The binder covers a mostly helical surface on a TetR/AcrR family transcriptional regulator from Lactobacillaceae. This surface runs from an aromatic-rich loop near the N terminus, along a helix bearing both nonpolar and charged side chains, to the start of a neighboring helix.

Target sequence: MYPYFADKEELKIAVINDFLDSLTEQIKEELQGISGEEALRIYGRKLHELLLIQPRLTRLAFGRIDYSQKEEARNHFKDLVELLENLIEPFTKNDVDVINRARLYRAVIFGYAQNELWGLFKLALVPAQTSFEFTLEEAITTITA

Starting minibinder, 84 residues: MSRRSGSDADMFSRLFRLIKVFRAAGLDDLAEELIDVVDVEDDPAMIEQVLRAAQRVARNPSDEVREELRDVARSMVREERGSS

Modelled complex:
Amino acid sequence: MYPYFADKEELKIAVINDFLDSLTEQIKEELQGISGEEALRIYGRKLHELLLIQPRLTRLAFGRIDYSQKEEARNHFKDLVELLENLIEPFTKNDVDVINRARLYRAVIFGYAQNELWGLFKLALVPAQTSFEFTLEEAITTITA
Amino acid sequence: MSRRSGSDADMFSRLFRLIKVFRAAGLDDLAEELIDVVDVEDDPAMIEQVLRAAQRVARNPSDEVREELRDVARSMVREERGSS
């Protein structure tokens, strides 16, 4: 009924857009009144959590979509990234520095979550959550230097 | 392909709405079952079968009705693996 989808690709994009918006909204809710390194920590922990509890949505949104061809979805993803960029900006020299640090931080989070979704950490000596916390803290140190 | 008509569009709209309803209700595991249909299934008859099961869950989210949805959705994945 509402909205209308001409084909399955349009449905897929709408589902992805809702998911991306939900990520941004839930992270914003956790960040109320918080700034600095603690805000980065909350952003990273919450994003990581949300990606893992919705593995099929995560694989749909971040597996094979070419966002260069999907302007609307790219705009919704941009909201999630801009939230991070705003948190990083106070530690940076210029706009290029903001972009580079944000790309580093989200690559760490998404890369770690992807390895978890592939099942690569289940039988490891160190619990996956313990290494996530280590990895996140190292990333925060790097992007706030 | 011929994209055919309002019946396919109606089916996709119903699927989208049920995904949103399940996520809003905290039934994330069931929403994930419907995401597989979005990603994998192309047969309208199979999609309709999943939609009917999902609508029954929306009316009555008992464990038995939830398991019926899981069974239908998983039969599609098992078909992809091959048959015995």

The binder meets the target mainly through its first two helices. All structures and binding outcomes here come from computational prediction, and none is measured. Each mutant makes swaps in the binder and is compared with the current lead, initially the starting design.

Problem: What does Ile35→Ala + Asp71→Ala do?

Solution: It is predicted to weaken binding. Ile35, in binder helix 2, lies against target Arg56 and Leu57, whereas alanine reaches only Leu57. Binder Arg23 also loses its hydrogen bond to target Gln54. Position 71 makes no lasting contact, so the smaller side chain at 35 is the likelier cause.

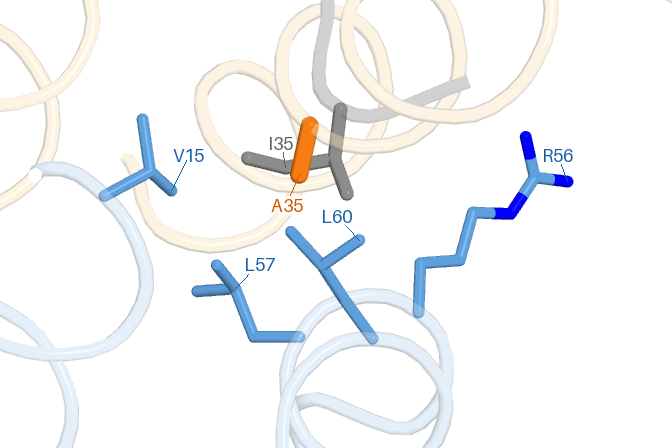
Ile35→Ala, with the old side chain gray, the new one orange, and target Val15, Arg56, Leu57 and Leu60 blue. Here and below, any dashes link polar atoms that lie close in one sampled model; some don't hold up in repeat predictions, and the text doesn't count them.

Problem: How does Glu32→Asp + Glu41→Asp fare?

Solution: The calculation disfavors it. Glu32, in helix 2, rests against target Gln54, Pro55 and Arg56 and hydrogen-bonds to the backbone of Arg56 and Leu57. Aspartate, one carbon shorter, keeps only a contact with Arg56. In the following binder loop, position 41 loses its backbone hydrogen bond to target Lys8, although binder Val40 gains one.

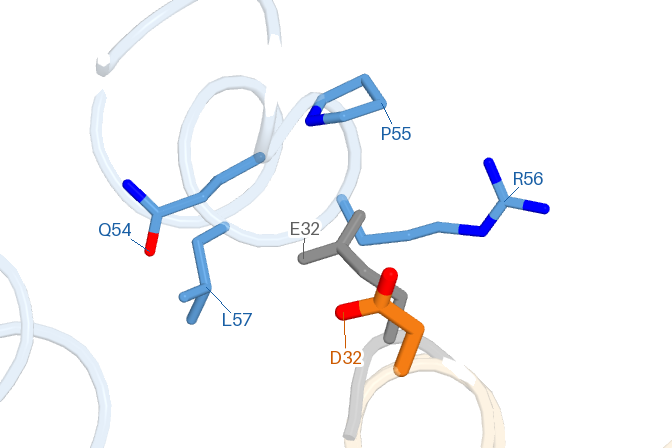
Glu32→Asp beside target Gln54, Pro55, Arg56 and Leu57.

Problem: What about Glu32→Asp + Glu79→Gln?

Solution: This mutant is a poorer predicted binder. The hydrogen bonds from position 32 disappear again, while position 79, in helix 4, stays off the target. The shared swap suggests that negative charge at 32 is insufficient without glutamate's reach.

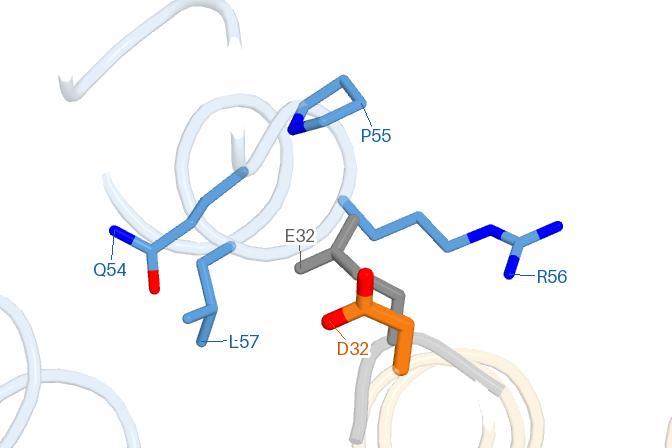
Glu32→Asp with target residues Gln54 through Leu57.

Problem: What follows from Phe16→Gly + Glu32→Asp?

Solution: The pair is strongly disfavored by the calculation, which cannot place the binder reliably. Phe16, in helix 1, had covered target Pro3, Phe5, Leu11, Ala14, Val15 and Asp18. Glycine removes that ring and tends to loosen helices, probably compounding the cost of Asp32.

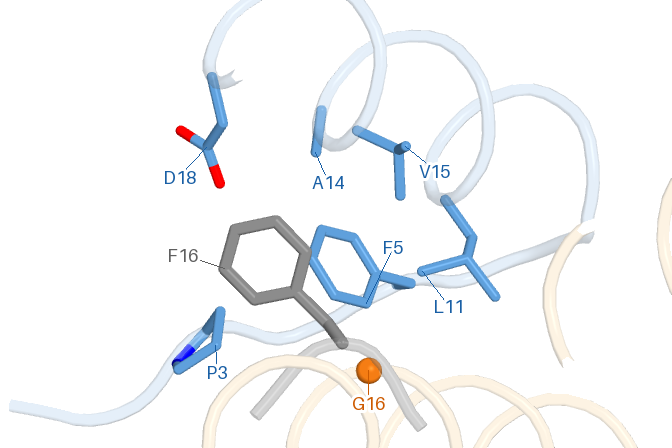
Phe16→Gly among target Pro3, Phe5, Leu11 and Val15.

Problem: How does Arg3→Pro + Phe16→Glu + Lys20→Asn compare?

Solution: It is computed to be highly unfavorable, with no dependable bound arrangement. Binder Arg3 had no lasting contact. Glu16 would put charge on a largely nonpolar patch, and Asn20 cannot reproduce lysine's salt bridge to target Asp18; either could contribute.

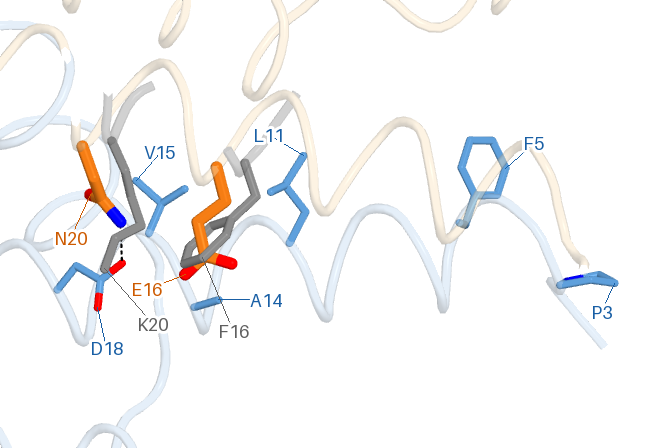
Phe16→Glu + Lys20→Asn near target Phe5, Leu11 and Asp18.

Problem: What does Phe16→Tyr + Asp28→Thr + Glu79→Gln do?

Solution: It is predicted to strengthen binding and becomes the current lead, carrying all three swaps forward. Tyr16 keeps phenylalanine's contacts, reaches target Tyr2 and hydrogen-bonds to target Asp18. Its hydroxyl-bearing ring plausibly suits a nonpolar patch with an acidic edge. Thr28, in helix 2, newly touches target Gln54, while Gln79 remains outside the interface, so no single swap can take the credit.

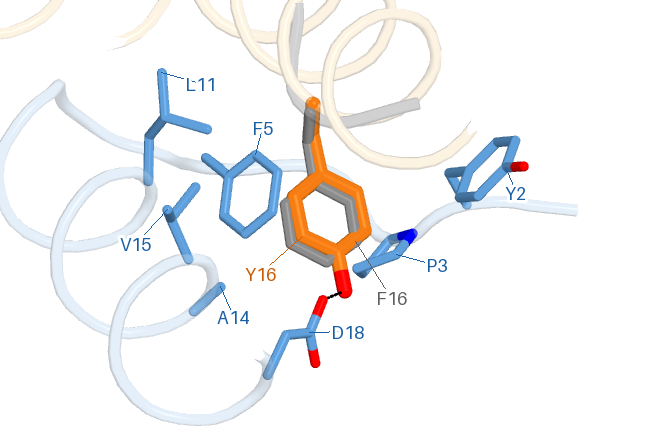
Phe16→Tyr among target Tyr2, Phe5, Leu11 and Asp18.

Problem: How does Ser13→Gly + Ile35→Ala + Val40→Asp fare?

Solution: It is a far poorer predicted binder. Gly13, in helix 1, lacks serine's hydrogen bond to the backbone of target Pro3, and Ala35 again loses target Arg56. Position 40 only grazes target Lys8 either way. Losses on both binding helices may add up.

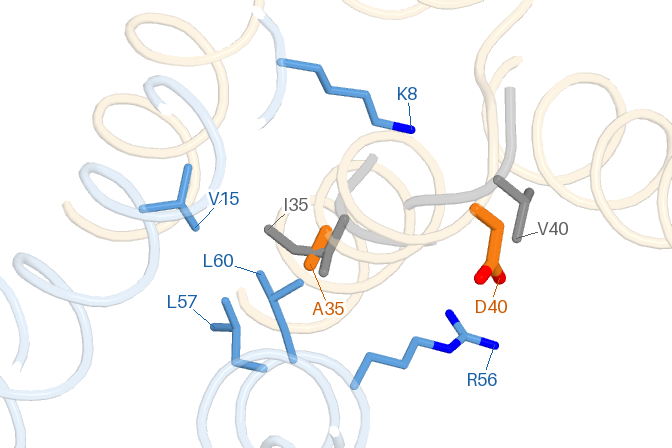
Ile35→Ala + Val40→Asp with target Lys8, Arg56 and Leu57.

Problem: What comes of Phe12→Glu + Thr28→Met + Val38→Tyr?

Solution: These swaps are predicted to destabilize the complex greatly, leaving the binder's position uncertain. Phe12 had nestled among target Phe5, Asp7, Lys8 and Leu11, Thr28 against Gln54, and Val38 against Lys8, Leu11 and Lys12. Burying a charge at 12 or crowding at 38 could explain the result.

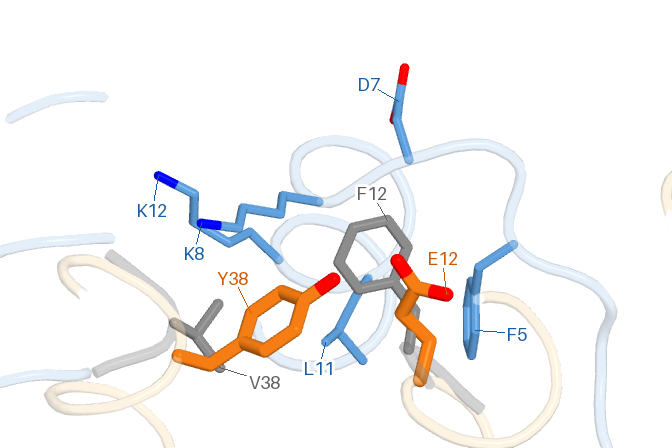
Phe12→Glu + Val38→Tyr near target Phe5, Lys8, Leu11 and Lys12.

Problem: What is the effect of Ile35→Pro + Val40→Ile?

Solution: The calculation strongly disfavors it and yields no trustworthy complex. Proline lacks the backbone hydrogen that a helix relies on, so it may distort helix 2 where Ile35 met target Arg56 and Leu57. The swap at peripheral position 40 is chemically milder.

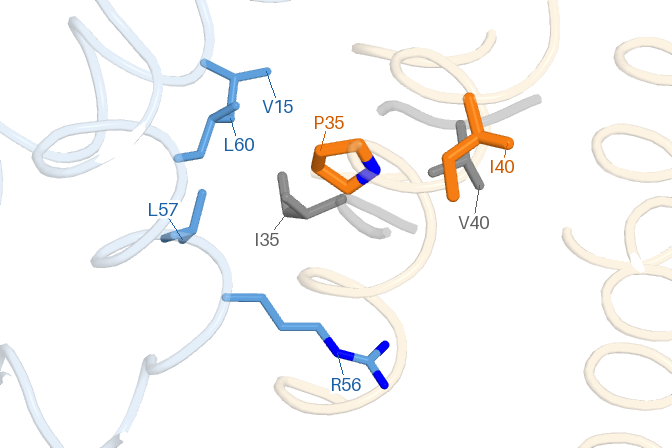
Ile35→Pro + Val40→Ile with target Val15, Arg56, Leu57 and Leu60.

Problem: What about Ile35→Ala + Met46→Gly?

Solution: Binding is predicted to weaken sharply. Ala35 once more keeps target Leu57 and loses Arg56. Position 46, in helix 3, has no lasting target contact, so the contacts do not fully explain so large a drop. Glycine there may undermine the binder's own fold.

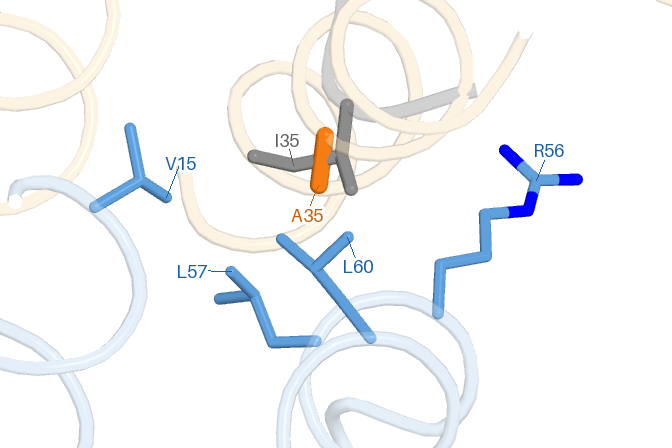
Ile35→Ala beside target Val15, Arg56, Leu57 and Leu60.

Problem: How does Ser13→Val + Arg17→Pro compare?

Solution: It is computed to be very unfavorable. Valine has no hydroxyl to bond with the backbone of target Pro3 and merely brushes that loop. Pro17 still touches target Tyr2 but may disturb helix 1. Binder Lys20 also loses its salt bridge to target Asp18, and binder Glu41 its backbone bond to target Lys8.

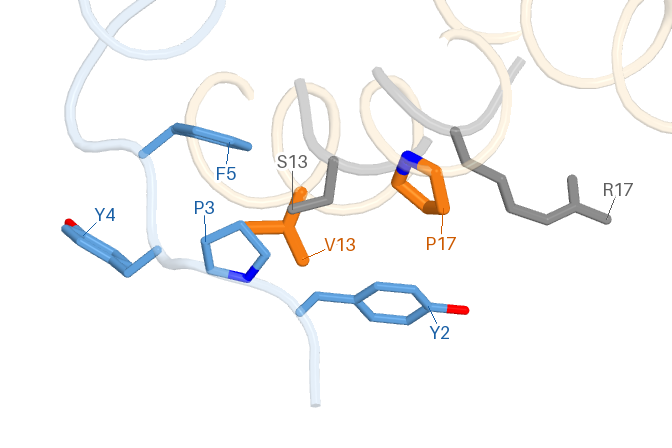
Ser13→Val + Arg17→Pro along target Tyr2, Pro3, Tyr4 and Phe5.

Problem: What does Leu15→Tyr + Tyr16→Lys + Glu32→Trp do?

Solution: It gives a much poorer predicted binder, with no reliable placement. Leu15, which touched target Leu11, becomes bulkier, position 16 trades its ring for a flexible charged chain, and position 32 loses the carboxylate that bonded to the target backbone. Their effects cannot be separated.

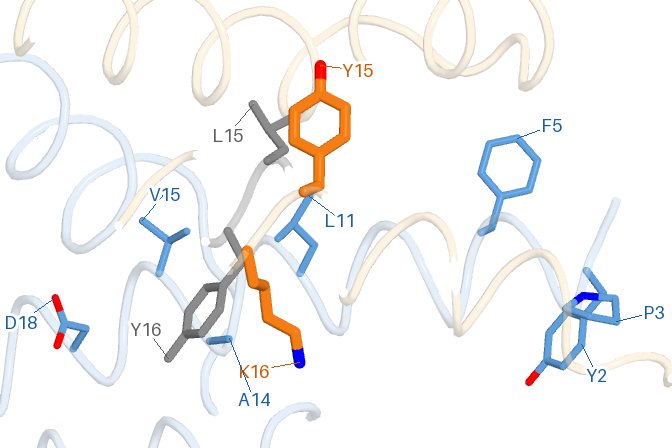
Leu15→Tyr + Tyr16→Lys near target Phe5, Leu11 and Asp18.

Problem: What follows from Ile35→Glu + Asp42→Gly?

Solution: The pair is predicted to destabilize the complex severely. Glu35 loses target Arg56 despite their opposite charges and touches only Leu57, suggesting that this spot calls for nonpolar bulk. In the binder loop, Gly42 gives up aspartate's salt bridge to target Lys8. Binder Arg23 also loses target Gln54 and Leu57.

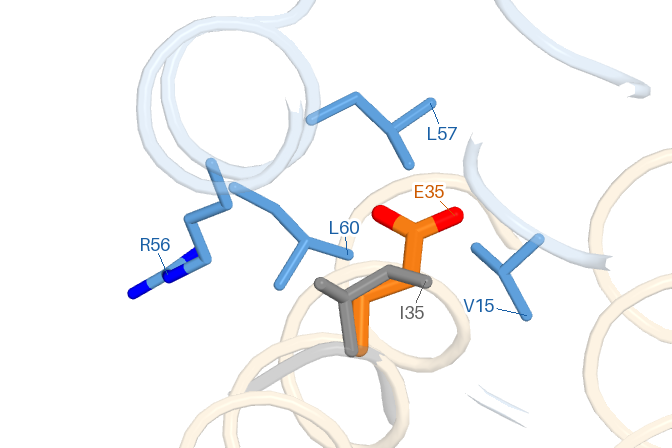
Ile35→Glu with target Val15, Arg56, Leu57 and Leu60.

Problem: How does Asp10→Gln + Leu15→Ile + Arg17→Thr fare?

Solution: Predicted binding is about unchanged, and the current lead stays. Position 10 remains off the interface, Ile15 only skims target Leu11, and Thr17 loses target Tyr2. The salt bridge from binder Lys20 to target Asp18 also goes, so these helix 1 contacts appear to have some slack.

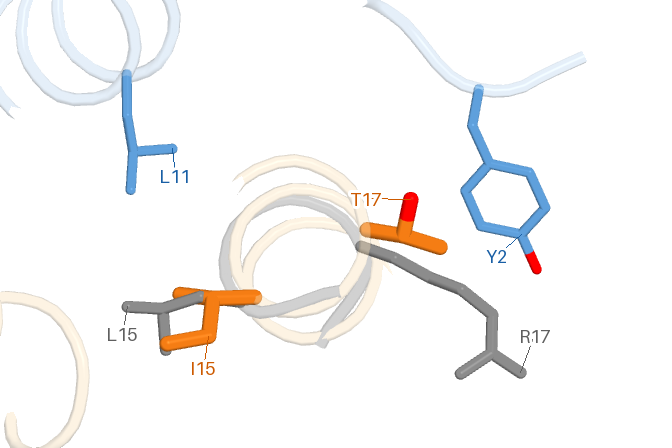
Leu15→Ile + Arg17→Thr beside target Tyr2 and Leu11.

Problem: What comes of Arg17→Ala + Asp39→Glu?

Solution: The mutant is computed to be roughly neutral and is not kept. Alanine touches target Tyr2 as arginine did, and Glu39, in helix 2, preserves the salt bridges to target Lys12 and Arg64. Unlike position 32, this site seems to accept either acid.

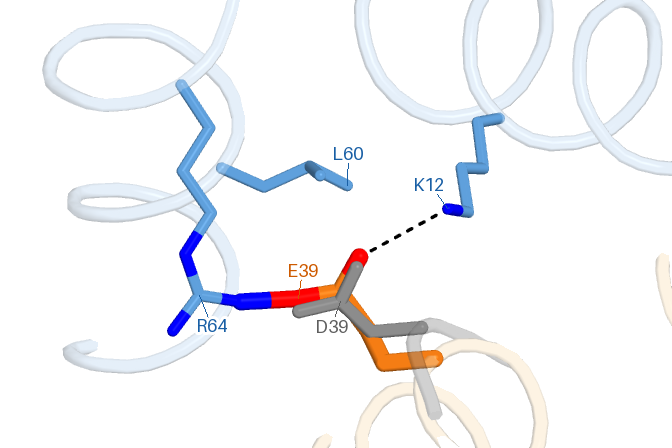
Asp39→Glu near target Lys12, Leu60 and Arg64.

Problem: What is the effect of Lys20→Ser + Glu32→Arg?

Solution: It is heavily disfavored by the calculation, which settles on no convincing binding mode. Arg32 cannot accept hydrogen bonds as glutamate does and would bring positive charge beside target Arg56. Ser20 cannot form a salt bridge with target Asp18, but that bridge seemed dispensable earlier, making position 32 the stronger suspect.

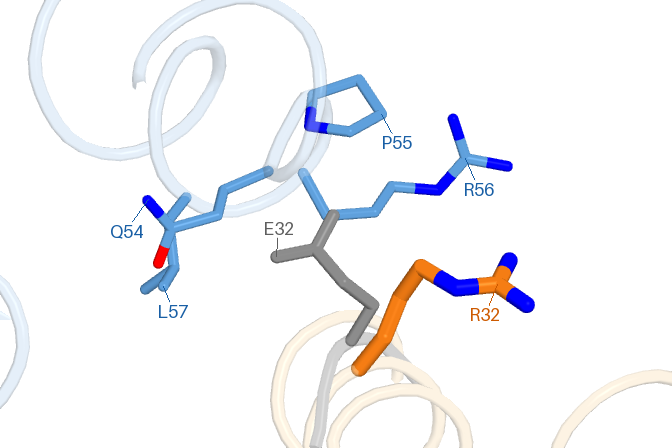
Glu32→Arg beside target Gln54, Pro55, Arg56 and Leu57.

Problem: How does Tyr16→Phe + Glu41→Lys compare?

Solution: It is predicted to weaken binding. Phe16 keeps the central nonpolar contacts but loses target Tyr2 and Asp18, including the hydrogen bond. Lys41 retains the backbone bond to target Lys8. This supports a role for the tyrosine hydroxyl, although the charge reversal at 41 may also matter.

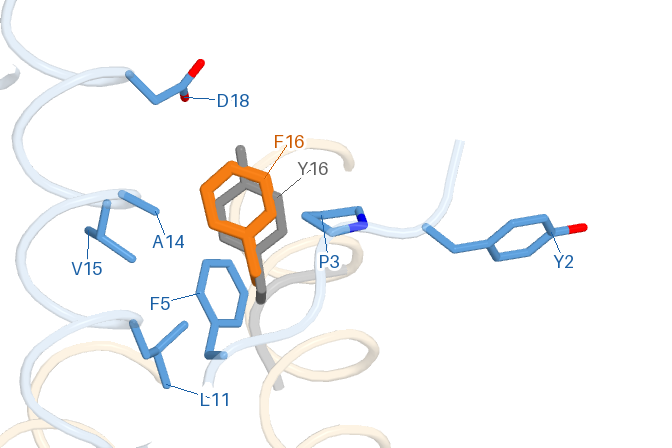
Tyr16→Phe among target Tyr2, Phe5, Leu11 and Asp18.

Problem: What about Ala9→Glu + Tyr16→Arg?

Solution: This mutant is a far poorer predicted binder. Arg16 forms a salt bridge with target Asp18, while binder Lys20 loses its own, and it no longer covers target Tyr2, Pro3, Leu11 or Val15. Position 9, in helix 1, shifts from target Tyr4 to Tyr2. A charge pair apparently cannot replace the ring's broad contact.

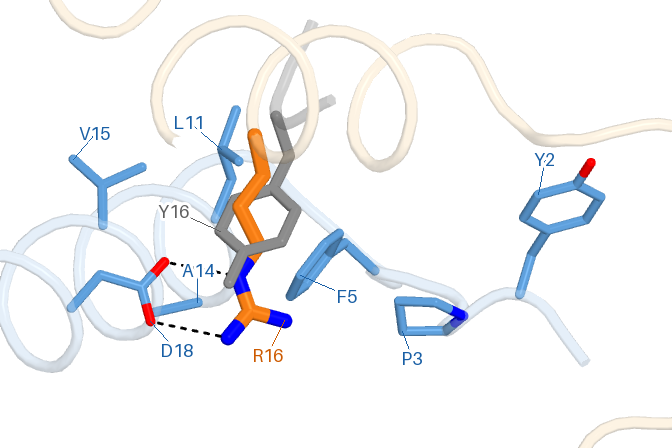
Tyr16→Arg with target Phe5, Leu11, Ala14 and Asp18.

Problem: What does Arg17→Ala + Val40→Asn do?

Solution: It is favored by the calculation, and both swaps are kept. Ala17 still touches target Tyr2, and Asn40, like valine, only grazes target Lys8, so the contacts do not explain the gain. Ala17 appeared earlier in a neutral mutant, which hints at Asn40 without isolating it.

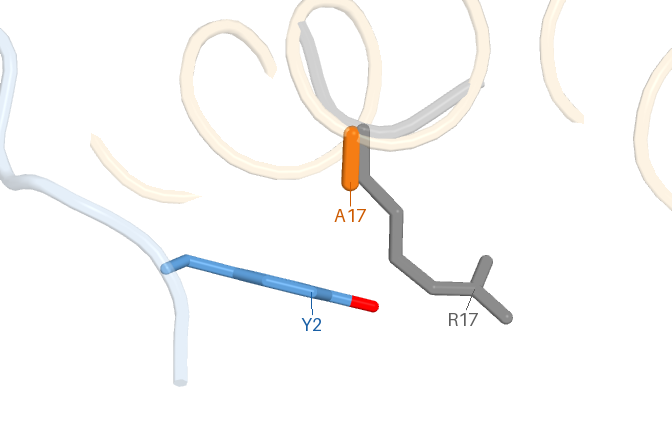
Arg17→Ala beside target Tyr2.

That last mutant is the best design overall and a far better predicted binder than the start, with a confidently modelled interface. It carries Phe16→Tyr + Arg17→Ala + Asp28→Thr + Val40→Asn + Glu79→Gln.

Final sequence: MSRRSGSDADMFSRLYALIKVFRAAGLTDLAEELIDVVDNEDDPAMIEQVLRAAQRVARNPSDEVREELRDVARSMVRQERGSS

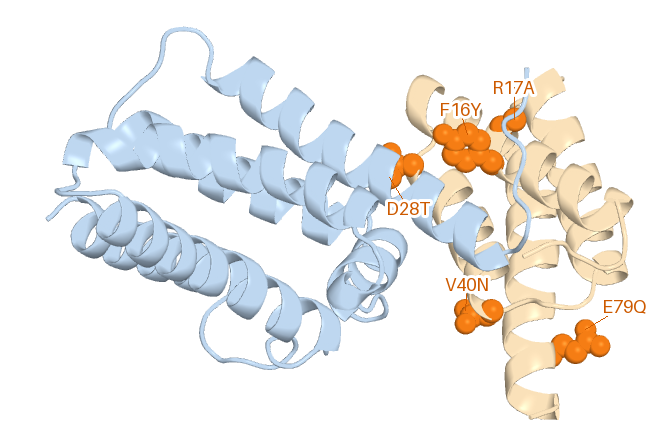
The whole final complex, with the target pale blue, the binder pale orange, and side chains that differ from the start as orange spheres.

Against this target, the predictions favor a nonpolar center edged by well-placed polar groups. On binder helix 1, that means an aromatic ring at 16, preferably tyrosine, covering target Pro3, Phe5, Leu11, Ala14 and Val15 while bonding to Asp18. The favored designs also keep binder Phe12 against target Leu11 and binder Ser13 bonded to the target's N-terminal loop, though neither is tested alone.

On helix 2, the predictions favor glutamate at 32, long enough to reach the backbone of target Arg56 and Leu57, and a bulky nonpolar residue such as isoleucine at 35. Acids at binder positions 33, 39 and 42 complement target Arg56, Lys12 and Lys8, respectively. Binder positions 10, 17 and 79 appear more permissive, and asparagine is accommodated at 40.

The calculation disfavors mutants with charge at 12, 16 or 35, small side chains at 16 or 35, a shorter, aromatic or positive residue at 32, or glycine or proline introduced into the helices. Because every mutant combines swaps, these preferences are inferences, firmest at 16, 32 and 35, where the pattern repeats.